Engineer: How does an antibody grip a helical surface where hydrophobic side chains lie among charges of both signs? That is the problem at this site on SpaK, an SPI-1 type III secretion chaperone from Erwiniaceae.

The target is: MDIDIATLVRESLRAGGCDASLLNNFDGHSTILLDFDGLSGILISVVDKQVVLWSQLCEYNSHVLSQVADRVLELLMEPVKYSVTGQLQIAREENVTVLKCVLEQDCLNEAMFGDALETFYLSLHKYCEVLR

The starting Fv, numbered sequentially along each chain, is: VH: QVQLQQPGAELVKPGASVKLSCKASGYDFTDYKLHWVKQRPGHGLEWIGEIYPFSGKTNYNEKIQKKATLTADKSSSTAFMQLSSLTSEDSAVYYCARATFINALGVWGAGTTVTVSS VL: DILLTQSPAILSVSPGERVSFSCRASQSVSNRLHWYQQRTNGSPRLLIKYASTLVSGIPSRFSGSGSGTDFTLSINSVESEDIANYYCQQSYSKQWTFGSGTKLEIK

The two are predicted to dock like this:
């Protein structure tokens, strides 16, 4: 049985104080942007019944990345239990550097999804401090 | 169990400085911002400022006279607030508190009572 | 800077009564309004976050409502342990502010 991903995301976003109009329109096939003051937004996408959390960190620049690579690697070494790979992913998407993870299926419940979102936000804040 | 430990009392003379500590335990010290709040006897709560221990970045209350300097020591998991040029107006309880990731103060220290007297 | 006005300064009620605390912001703070309880000689305790979300471990007799500029904290049946000062706080601005507080007394 598939988990009602749309309801899960809607419940977690409502508890986090998200705009009610976004909650009403989410159908589980679109991307929702959570906008946090002073930080890159967190995007929630559903692809092939998997929930992906991701955010744009900065414009891609290989020289900037090489200058802070040791600090980025140190952050990447942190284990992330809600991620299917056990870690967050940093990647190049066209001309931007992104932070992302694919959530474990067993995190797709009200108690654990909120924790995953918070942990991703806390990590995102640290990556932004390093890359900006 | 997340805890913020503060010393109970500090007695200081007018014109002096004092450094208040807030030792964190039960979580990764660099994950959350810490805030400082002042409460004079018989008064309400006054926000002093915040620090992000990961980077050391601070944000202070712009509406009050700056008396405080916030610092954090990652190695000891301890935040500090230094109060300078103390007067009787600075006699108060000073709390440290940890913000949730969306900025409510969910964990509070017991507060340090600062008494400024000659 | 966002001023939070709490009224009245003192609420006196009998045990078992419903009580409501008012917090009014000088400009919209969306739902970024939080409520705290402080008992005599105690540290503040978070009761309600984001206007209406009850914090885990807080009794269900507490509730919060409102958005924008007008916010209400309610206790649907006051108990003697609820004697305390109650503060609202906004986190909408990077310059956080607390309300002036409302003292709850039991007749």
């Amino acid at each position: 049985m598939d988990i009602d991903i749309a309801t899960l995301v809607r419940e977690s976003l409502r508890a986090g104080g998200c705009d009610a109009s976004l909650l009403n329109n989410f159908d589980g096939h679109s991307t929702i942007l959570l906008d946090f003051d002073g930080l890159s937004g967190i995007l929630i996408s559903v692809v092939d019944k998997q929930v992906v959390l991701w955010s744009q960190l900065c414009e891609y620049n290989s020289h900037v990345l090489s200058q802070v690579a040791d600090r980025v690697l140190e952050l990447l070494m942190e284990p992330v239990k809600y991620s299917v790979t056990g870690q967050l992913q940093i990647a190049r998407e066209e001309n931007v550097t992104v932070l992302k993870c694919v959530l474990e299926q067993d995190c797709l419940n009200e108690a654990m999804f909120g924790d995953a979102l918070e942990t991703f936000y806390l990590s995102l804040h640290k990556y932004c401090e390093v890359l900006r | 169990q997340v805890q913020l430990q503060q010393p109970g009392a500090e007695l200081v003379k007018p014109g002096a400085s004092v450094k208040l500590s807030c030792k964190a335990s039960g979580y990764d010290f660099t994950d959350y911002k810490l805030h400082w709040v002042k409460q004079r006897p018989g008064h309400g709560l006054e926000w002093i400022g915040e620090i992000y221990p990961f980077s050391g970045k601070t944000n202070y209350n712009e509406k009050i006279q700056k008396k405080a300097t916030l610092t954090a020591d990652k190695s000891s998991s301890t935040a500090f607030m230094q109060l300078s040029s103390l007067t009787s107006e600075d006699s108060a309880v000073y709390y440290c508190a940890r913000a949730t990731f969306i900025n409510a103060l969910g964990v509070w220290g017991a507060g340090t009572t600062v008494t400024v007297s000659s | 800077d966002i001023l939070l006005t709490q009224s009245p300064a003192i609420l006196s009620v009998s045990p078992g009564e419903r009580v409501s605390f008012s917090c009014r912001a000088s400009q919209s703070v969306s739902n970024r309004l939080h409520w705290y309880q402080q008992r005599t000689n105690g540290s503040p305790r978070l009761l309600i976050k984001y206007a209406s979300t009850l914090v885990s471990g807080i009794p269900s007799r507490f509730s919060g409502s409102g958005s924008g500029t007008d916010f209400t904290l309610s206790i649907n049946s006051v108990e003697s342990e609820d004697i305390a000062n109650y503060y609202c706080q906004q986190s909408y601005s990077k310059q956080w502010t607390f309300g002036s507080g409302t003292k709850l007394e039991i007749k």

Analyst: It has to cover the hydrophobic groups while giving the charges partners. Every structure and outcome here is computed, and none comes from an assay.

Engineer: Take heavy-chain Phe101→Trp + light-chain Arg32→Lys. The phenylalanine lies against target Phe36, Glu118 and Tyr121, while the arginine grazes target Asp37.

Analyst: The modelled interface improves, making this the current lead. Tryptophan keeps those contacts and adds target Leu117, and lysine forms a salt bridge with Asp37. Either the broader ring or the charge pair could be responsible.

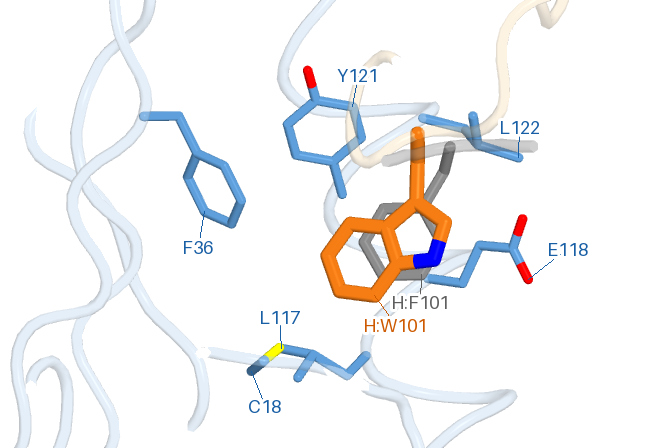
Heavy-chain Phe101→Trp near target Phe36, Leu117, Glu118 and Tyr121, with the old side chain gray, the new one orange and target residues blue. Each close-up shows one of several predicted models, with close polar atoms joined by dashes; a bond that most other predictions lack is treated as absent in the text.

Engineer: What about heavy-chain Lys57→Arg? The lysine forms a salt bridge with target Glu129.

Analyst: Predicted affinity is higher, so arginine is carried forward. It keeps the bridge and also rests against target Arg132. Its flat guanidinium group probably adds enough contact to outweigh the like charge nearby.

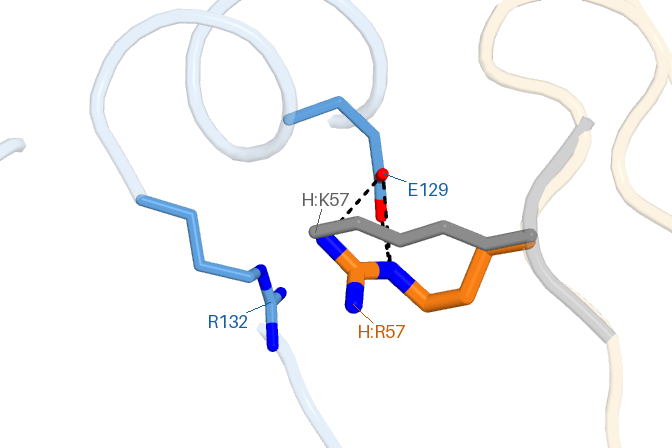
Heavy-chain Lys57→Arg beside target Glu129 and Arg132.

Engineer: And heavy-chain Tyr52→His + Phe54→Tyr? The tyrosine covers target His125 and Glu129 and hydrogen-bonds to the Lys126 backbone. The phenylalanine nestles among target Leu75, Lys126, Glu129 and Val130.

Analyst: The modelled interface deteriorates sharply, and no reliable pose emerges. Histidine may be too short for that hydrogen bond, or the added hydroxyl may sit badly among hydrophobic neighbours.

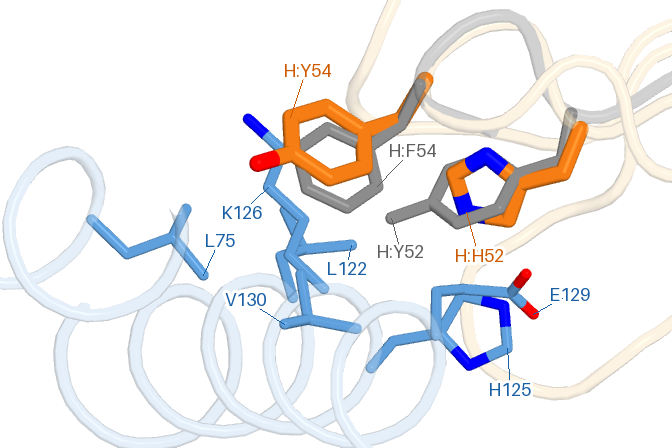
Heavy-chain Tyr52→His + Phe54→Tyr near target Leu75, His125, Lys126 and Glu129.

Engineer: Consider heavy-chain Lys33→Tyr + Leu34→Ile + Trp101→Pro. The lysine touches target His125, the leucine has no stable target contact, and the tryptophan spans target Phe36, Leu117, Glu118 and Tyr121.

Analyst: This candidate is inferior by the score. The tyrosine still meets His125, and light-chain contacts rearrange. Proline gains a backbone hydrogen bond to Tyr121 but loses Phe36 and Leu117, a plausible cost.

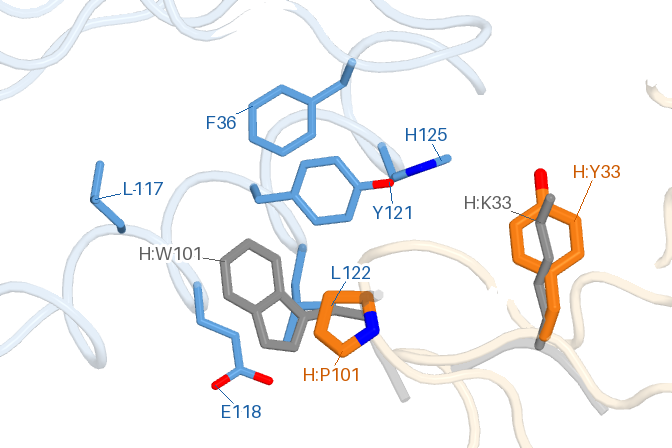
Heavy-chain Trp101→Pro + Lys33→Tyr near target Phe36, Leu117, Tyr121 and His125.

Engineer: How does heavy-chain Asp31→Asn + Tyr52→Phe fare? The aspartate touches target Leu122 and pairs with Lys126, whose backbone hydrogen-bonds to the tyrosine.

Analyst: Predicted affinity is far lower, with no dependable placement. Both substitutions preserve shape, but removing a charge and a hydroxyl presumably undoes two links to the same target lysine.

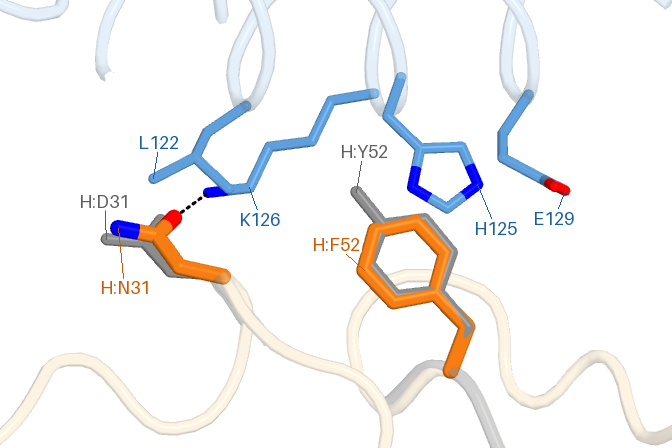
Heavy-chain Asp31→Asn + Tyr52→Phe near target Leu122, His125, Lys126 and Glu129.

Engineer: Suppose it is heavy-chain Thr30→Trp + Lys33→Gln + Phe54→Gln. The threonine hydrogen-bonds to target Lys126, the lysine meets target His125, and the phenylalanine contacts target Leu75 and Val130.

Analyst: The candidate is much inferior by the score, and its pose is uncertain. Tryptophan lacks threonine's hydroxyl, and glutamine is a polar substitute for a hydrophobic ring. Either could matter.

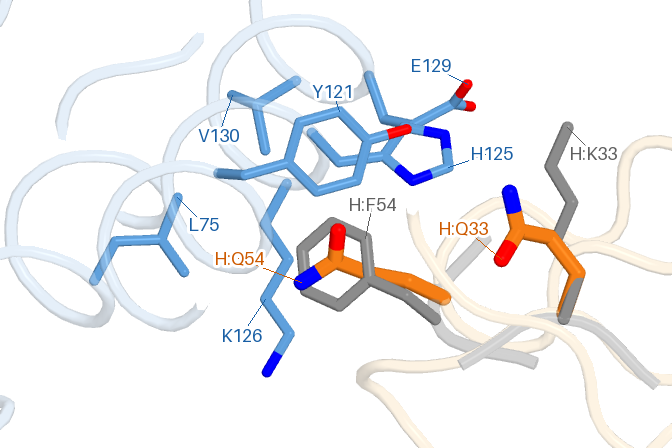
Heavy-chain Phe54→Gln + Lys33→Gln, overlaid on the earlier design's pose, near target Leu75, His125 and Val130.

Engineer: What of heavy-chain Thr30→Ser + Trp101→Leu? These hold the hydrogen bond to target Lys126 and the patch around target Phe36, respectively.

Analyst: The modelled interface deteriorates. Serine only brushes Lys126. Leucine gains target Leu122 and a backbone hydrogen bond to target Tyr121, and light-chain contacts shift. As with proline, though, target Phe36 and Leu117 are lost, suggesting that smaller side chains cannot span the patch.

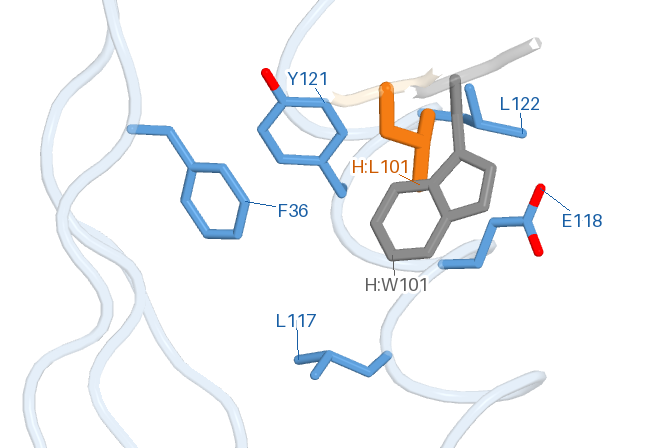
Heavy-chain Trp101→Leu near target Phe36, Leu117, Tyr121 and Leu122.

Engineer: And heavy-chain Lys33→Leu alone, where the lysine leans on target His125?

Analyst: Predicted affinity is essentially unchanged, and the current lead stays. Leucine makes the same contact, so the positive charge seems dispensable.

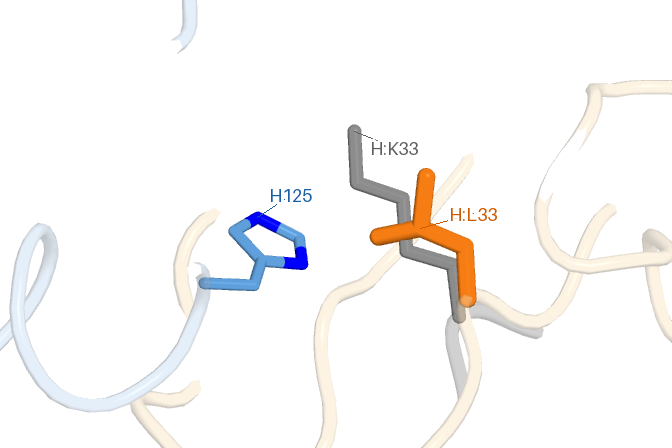
Heavy-chain Lys33→Leu beside target His125.

Engineer: Take heavy-chain Tyr52→Phe + Phe54→Ile + light-chain Tyr50→Ile. The heavy-chain rings cover the target around His125 and Val130, and the light-chain ring rests on target Gly17.

Analyst: Predicted affinity is much lower, without a trustworthy pose. The missing heavy-chain hydroxyl is again a suspect, though branched isoleucine may also be a poor replacement for either flat ring.

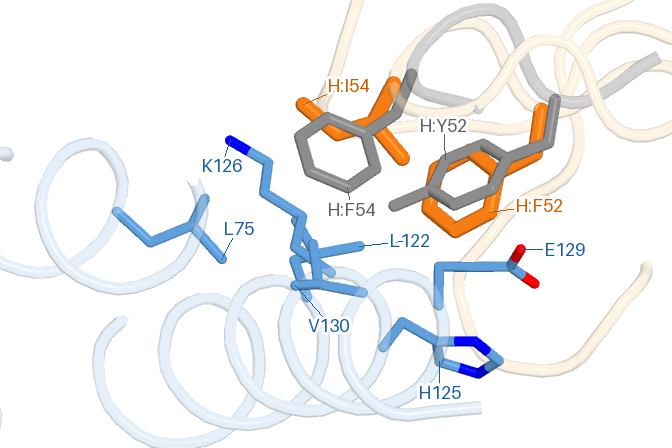
Heavy-chain Tyr52→Phe + Phe54→Ile near target Leu75, His125, Lys126 and Val130.

Engineer: What happens with heavy-chain Tyr52→Asp + Phe54→Ile + Trp101→Ile? Those rings contact target His125, Leu75 and Phe36, respectively, among others.

Analyst: The modelled interface deteriorates severely, leaving no credible arrangement. Much aromatic surface disappears, and aspartate might also repel target Glu129.

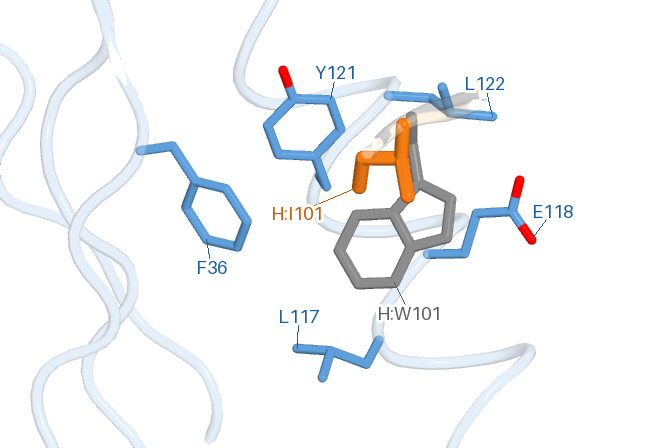
Heavy-chain Trp101→Ile, overlaid on the earlier design's pose, near target Phe36, Leu117 and Tyr121.

Engineer: How about heavy-chain Tyr52→Phe + Trp101→Phe? The tyrosine bonds to the target's Lys126 backbone, and the tryptophan reaches target Leu117.

Analyst: It is far inferior by the score, with no settled pose. The starting design docks with phenylalanine at heavy-chain 101, so suspicion falls mainly on the lost hydroxyl.

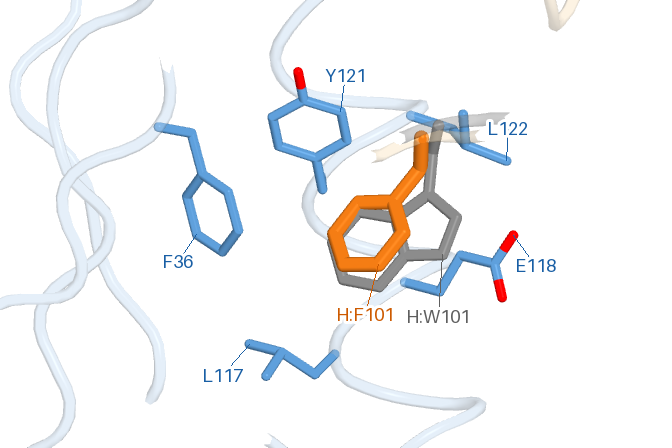
Heavy-chain Trp101→Phe near target Phe36, Leu117, Glu118 and Tyr121.

Engineer: And heavy-chain Tyr52→Phe + Trp101→Phe + Ala104→Pro? The rings start with those same contacts, while the alanine has no lasting target contact.

Analyst: Against the current lead, predicted affinity is again far lower and the pose unresolved. Proline restricts the loop backbone but does not rescue the pair, and its own effect is unclear.

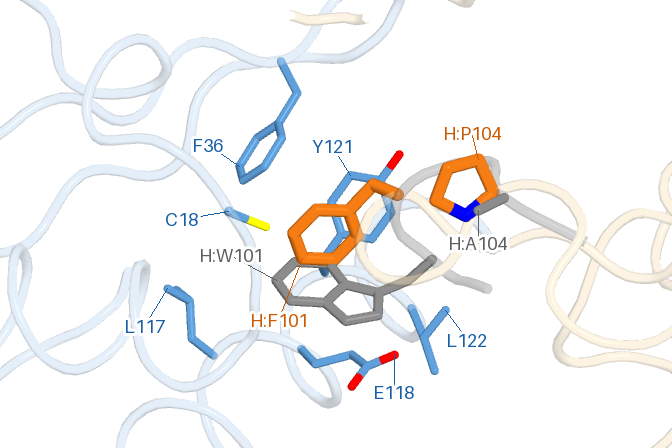
Heavy-chain Trp101→Phe + Ala104→Pro near target Cys18, Phe36 and Tyr121.

Engineer: Consider heavy-chain Tyr52→Leu + Phe54→Trp + light-chain Tyr50→Phe. The original residues lie against target His125, Val130 and Gly17, respectively.

Analyst: The modelled interface deteriorates greatly, and the antibody cannot be placed with confidence. Leucine cannot supply the side-chain hydrogen bond to target Lys126, and tryptophan may crowd its neighbours.

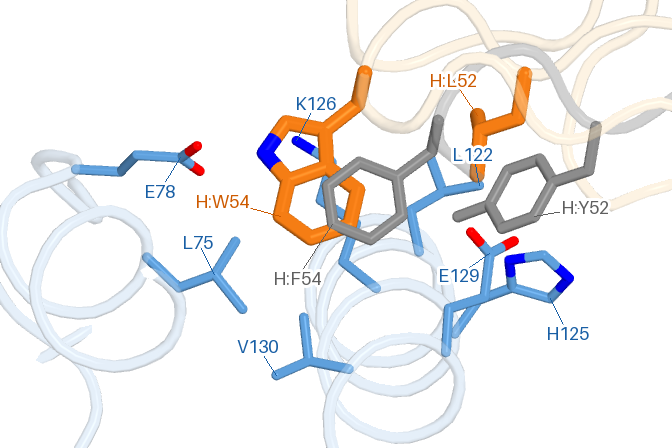
Heavy-chain Tyr52→Leu + Phe54→Trp near target Leu75, His125, Lys126 and Val130.

Engineer: What about heavy-chain Lys33→Asn + light-chain Tyr50→Arg + light-chain Gln95→Pro? The lysine contacts target His125, the tyrosine contacts target Gly17, and the glutamine has no regular target partner.

Analyst: This candidate is superior by the score and becomes the current lead. Asparagine and arginine only skim His125 and Gly17, and proline makes no consistent contact. The contacts do not explain the gain, and no single substitution can be credited.

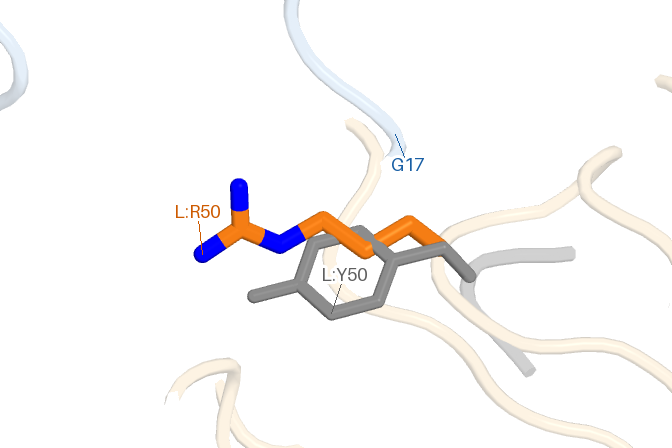
Light-chain Tyr50→Arg beside target Gly17.

Engineer: Take heavy-chain Arg57→Lys + Trp101→Phe. The arginine engages target Glu129 and Arg132, and the tryptophan covers the patch including target Leu117.

Analyst: Predicted affinity is lower. Lysine keeps the salt bridge but no longer rests on Arg132, though the like charge stays close, and phenylalanine loses Leu117. Both losses probably contribute. The pose survives, which further implicates heavy-chain Tyr52→Phe in the earlier collapses.

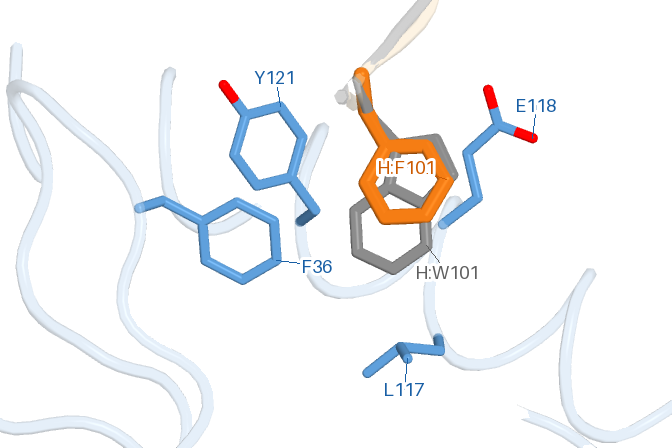
Heavy-chain Trp101→Phe near target Phe36, Leu117, Glu118 and Tyr121.

Engineer: And heavy-chain Asn33→Tyr + heavy-chain Asn103→Lys + light-chain Arg50→Tyr? The first and third graze target His125 and Gly17, while the second has no persistent target contact.

Analyst: The modelled interface deteriorates markedly. The new tyrosines meet target His125 and Asp19, respectively, and the lysine brushes target Asp37. Meanwhile, heavy-chain Tyr52 and light-chain Asn31 lose their hydrogen bonds to the target backbone, and heavy-chain Asp28 approaches target Glu78, another acid. A shifted pose seems to cost more than the new contacts return.

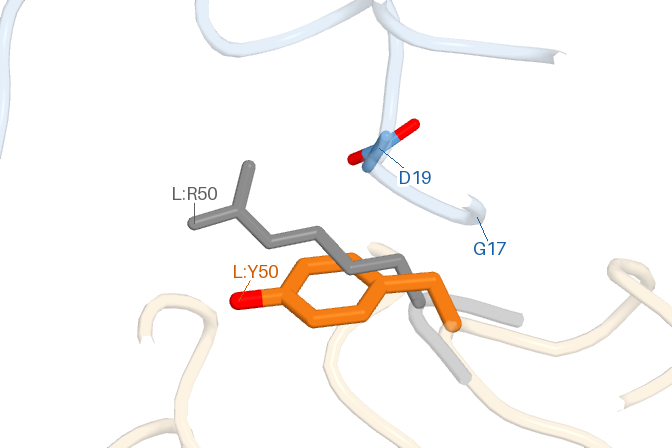
Light-chain Arg50→Tyr near target Gly17 and Asp19.

Engineer: Which design is best overall?

Analyst: The current lead, with heavy-chain Lys33→Asn + Lys57→Arg + Phe101→Trp and light-chain Arg32→Lys + Tyr50→Arg + Gln95→Pro. It is far superior to the start by the score, and its interface is confidently predicted.

Its sequences are: VH: QVQLQQPGAELVKPGASVKLSCKASGYDFTDYNLHWVKQRPGHGLEWIGEIYPFSGRTNYNEKIQKKATLTADKSSSTAFMQLSSLTSEDSAVYYCARATWINALGVWGAGTTVTVSS VL: DILLTQSPAILSVSPGERVSFSCRASQSVSNKLHWYQQRTNGSPRLLIKRASTLVSGIPSRFSGSGSGTDFTLSINSVESEDIANYYCQQSYSKPWTFGSGTKLEIK

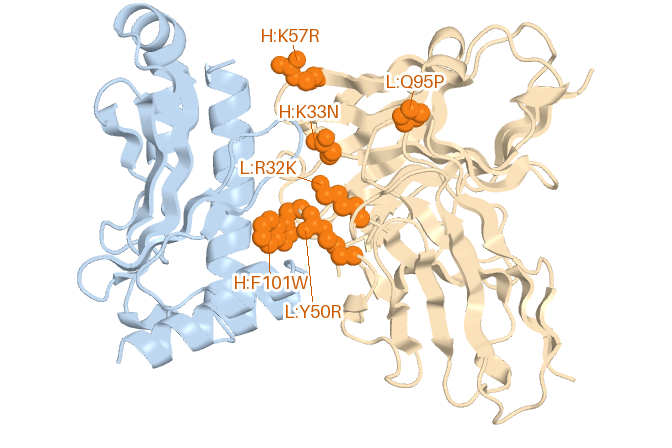
The whole final complex, with the target pale blue, the antibody pale orange and side chains that differ from the start as orange spheres.

Engineer: So what does this target want from a binder?

Analyst: The predictions favor aromatic cover ringed by polar partners. On the heavy chain, that means a broad tryptophan at 101 across target Phe36, Leu117 and Tyr121, phenylalanine at 54 against target Leu75 and Val130, and tyrosine at 52, with its hydroxyl for the target's Lys126 backbone.

Around them, heavy-chain Thr30 and Asp31 hold target Lys126, heavy-chain Tyr32 bonds to target Glu118, and heavy-chain Ser55 and Arg57 engage target Glu129. Light-chain Lys32 pairs with target Asp37, and light-chain Asn31 bonds to the target's Gly17 backbone. Heavy-chain 33 needs no charge.

The predictions argue against shrinking heavy-chain Trp101 or replacing heavy-chain Tyr52 or Phe54. Every candidate altering either of the latter two loses a reliable pose, although neither is ever changed alone.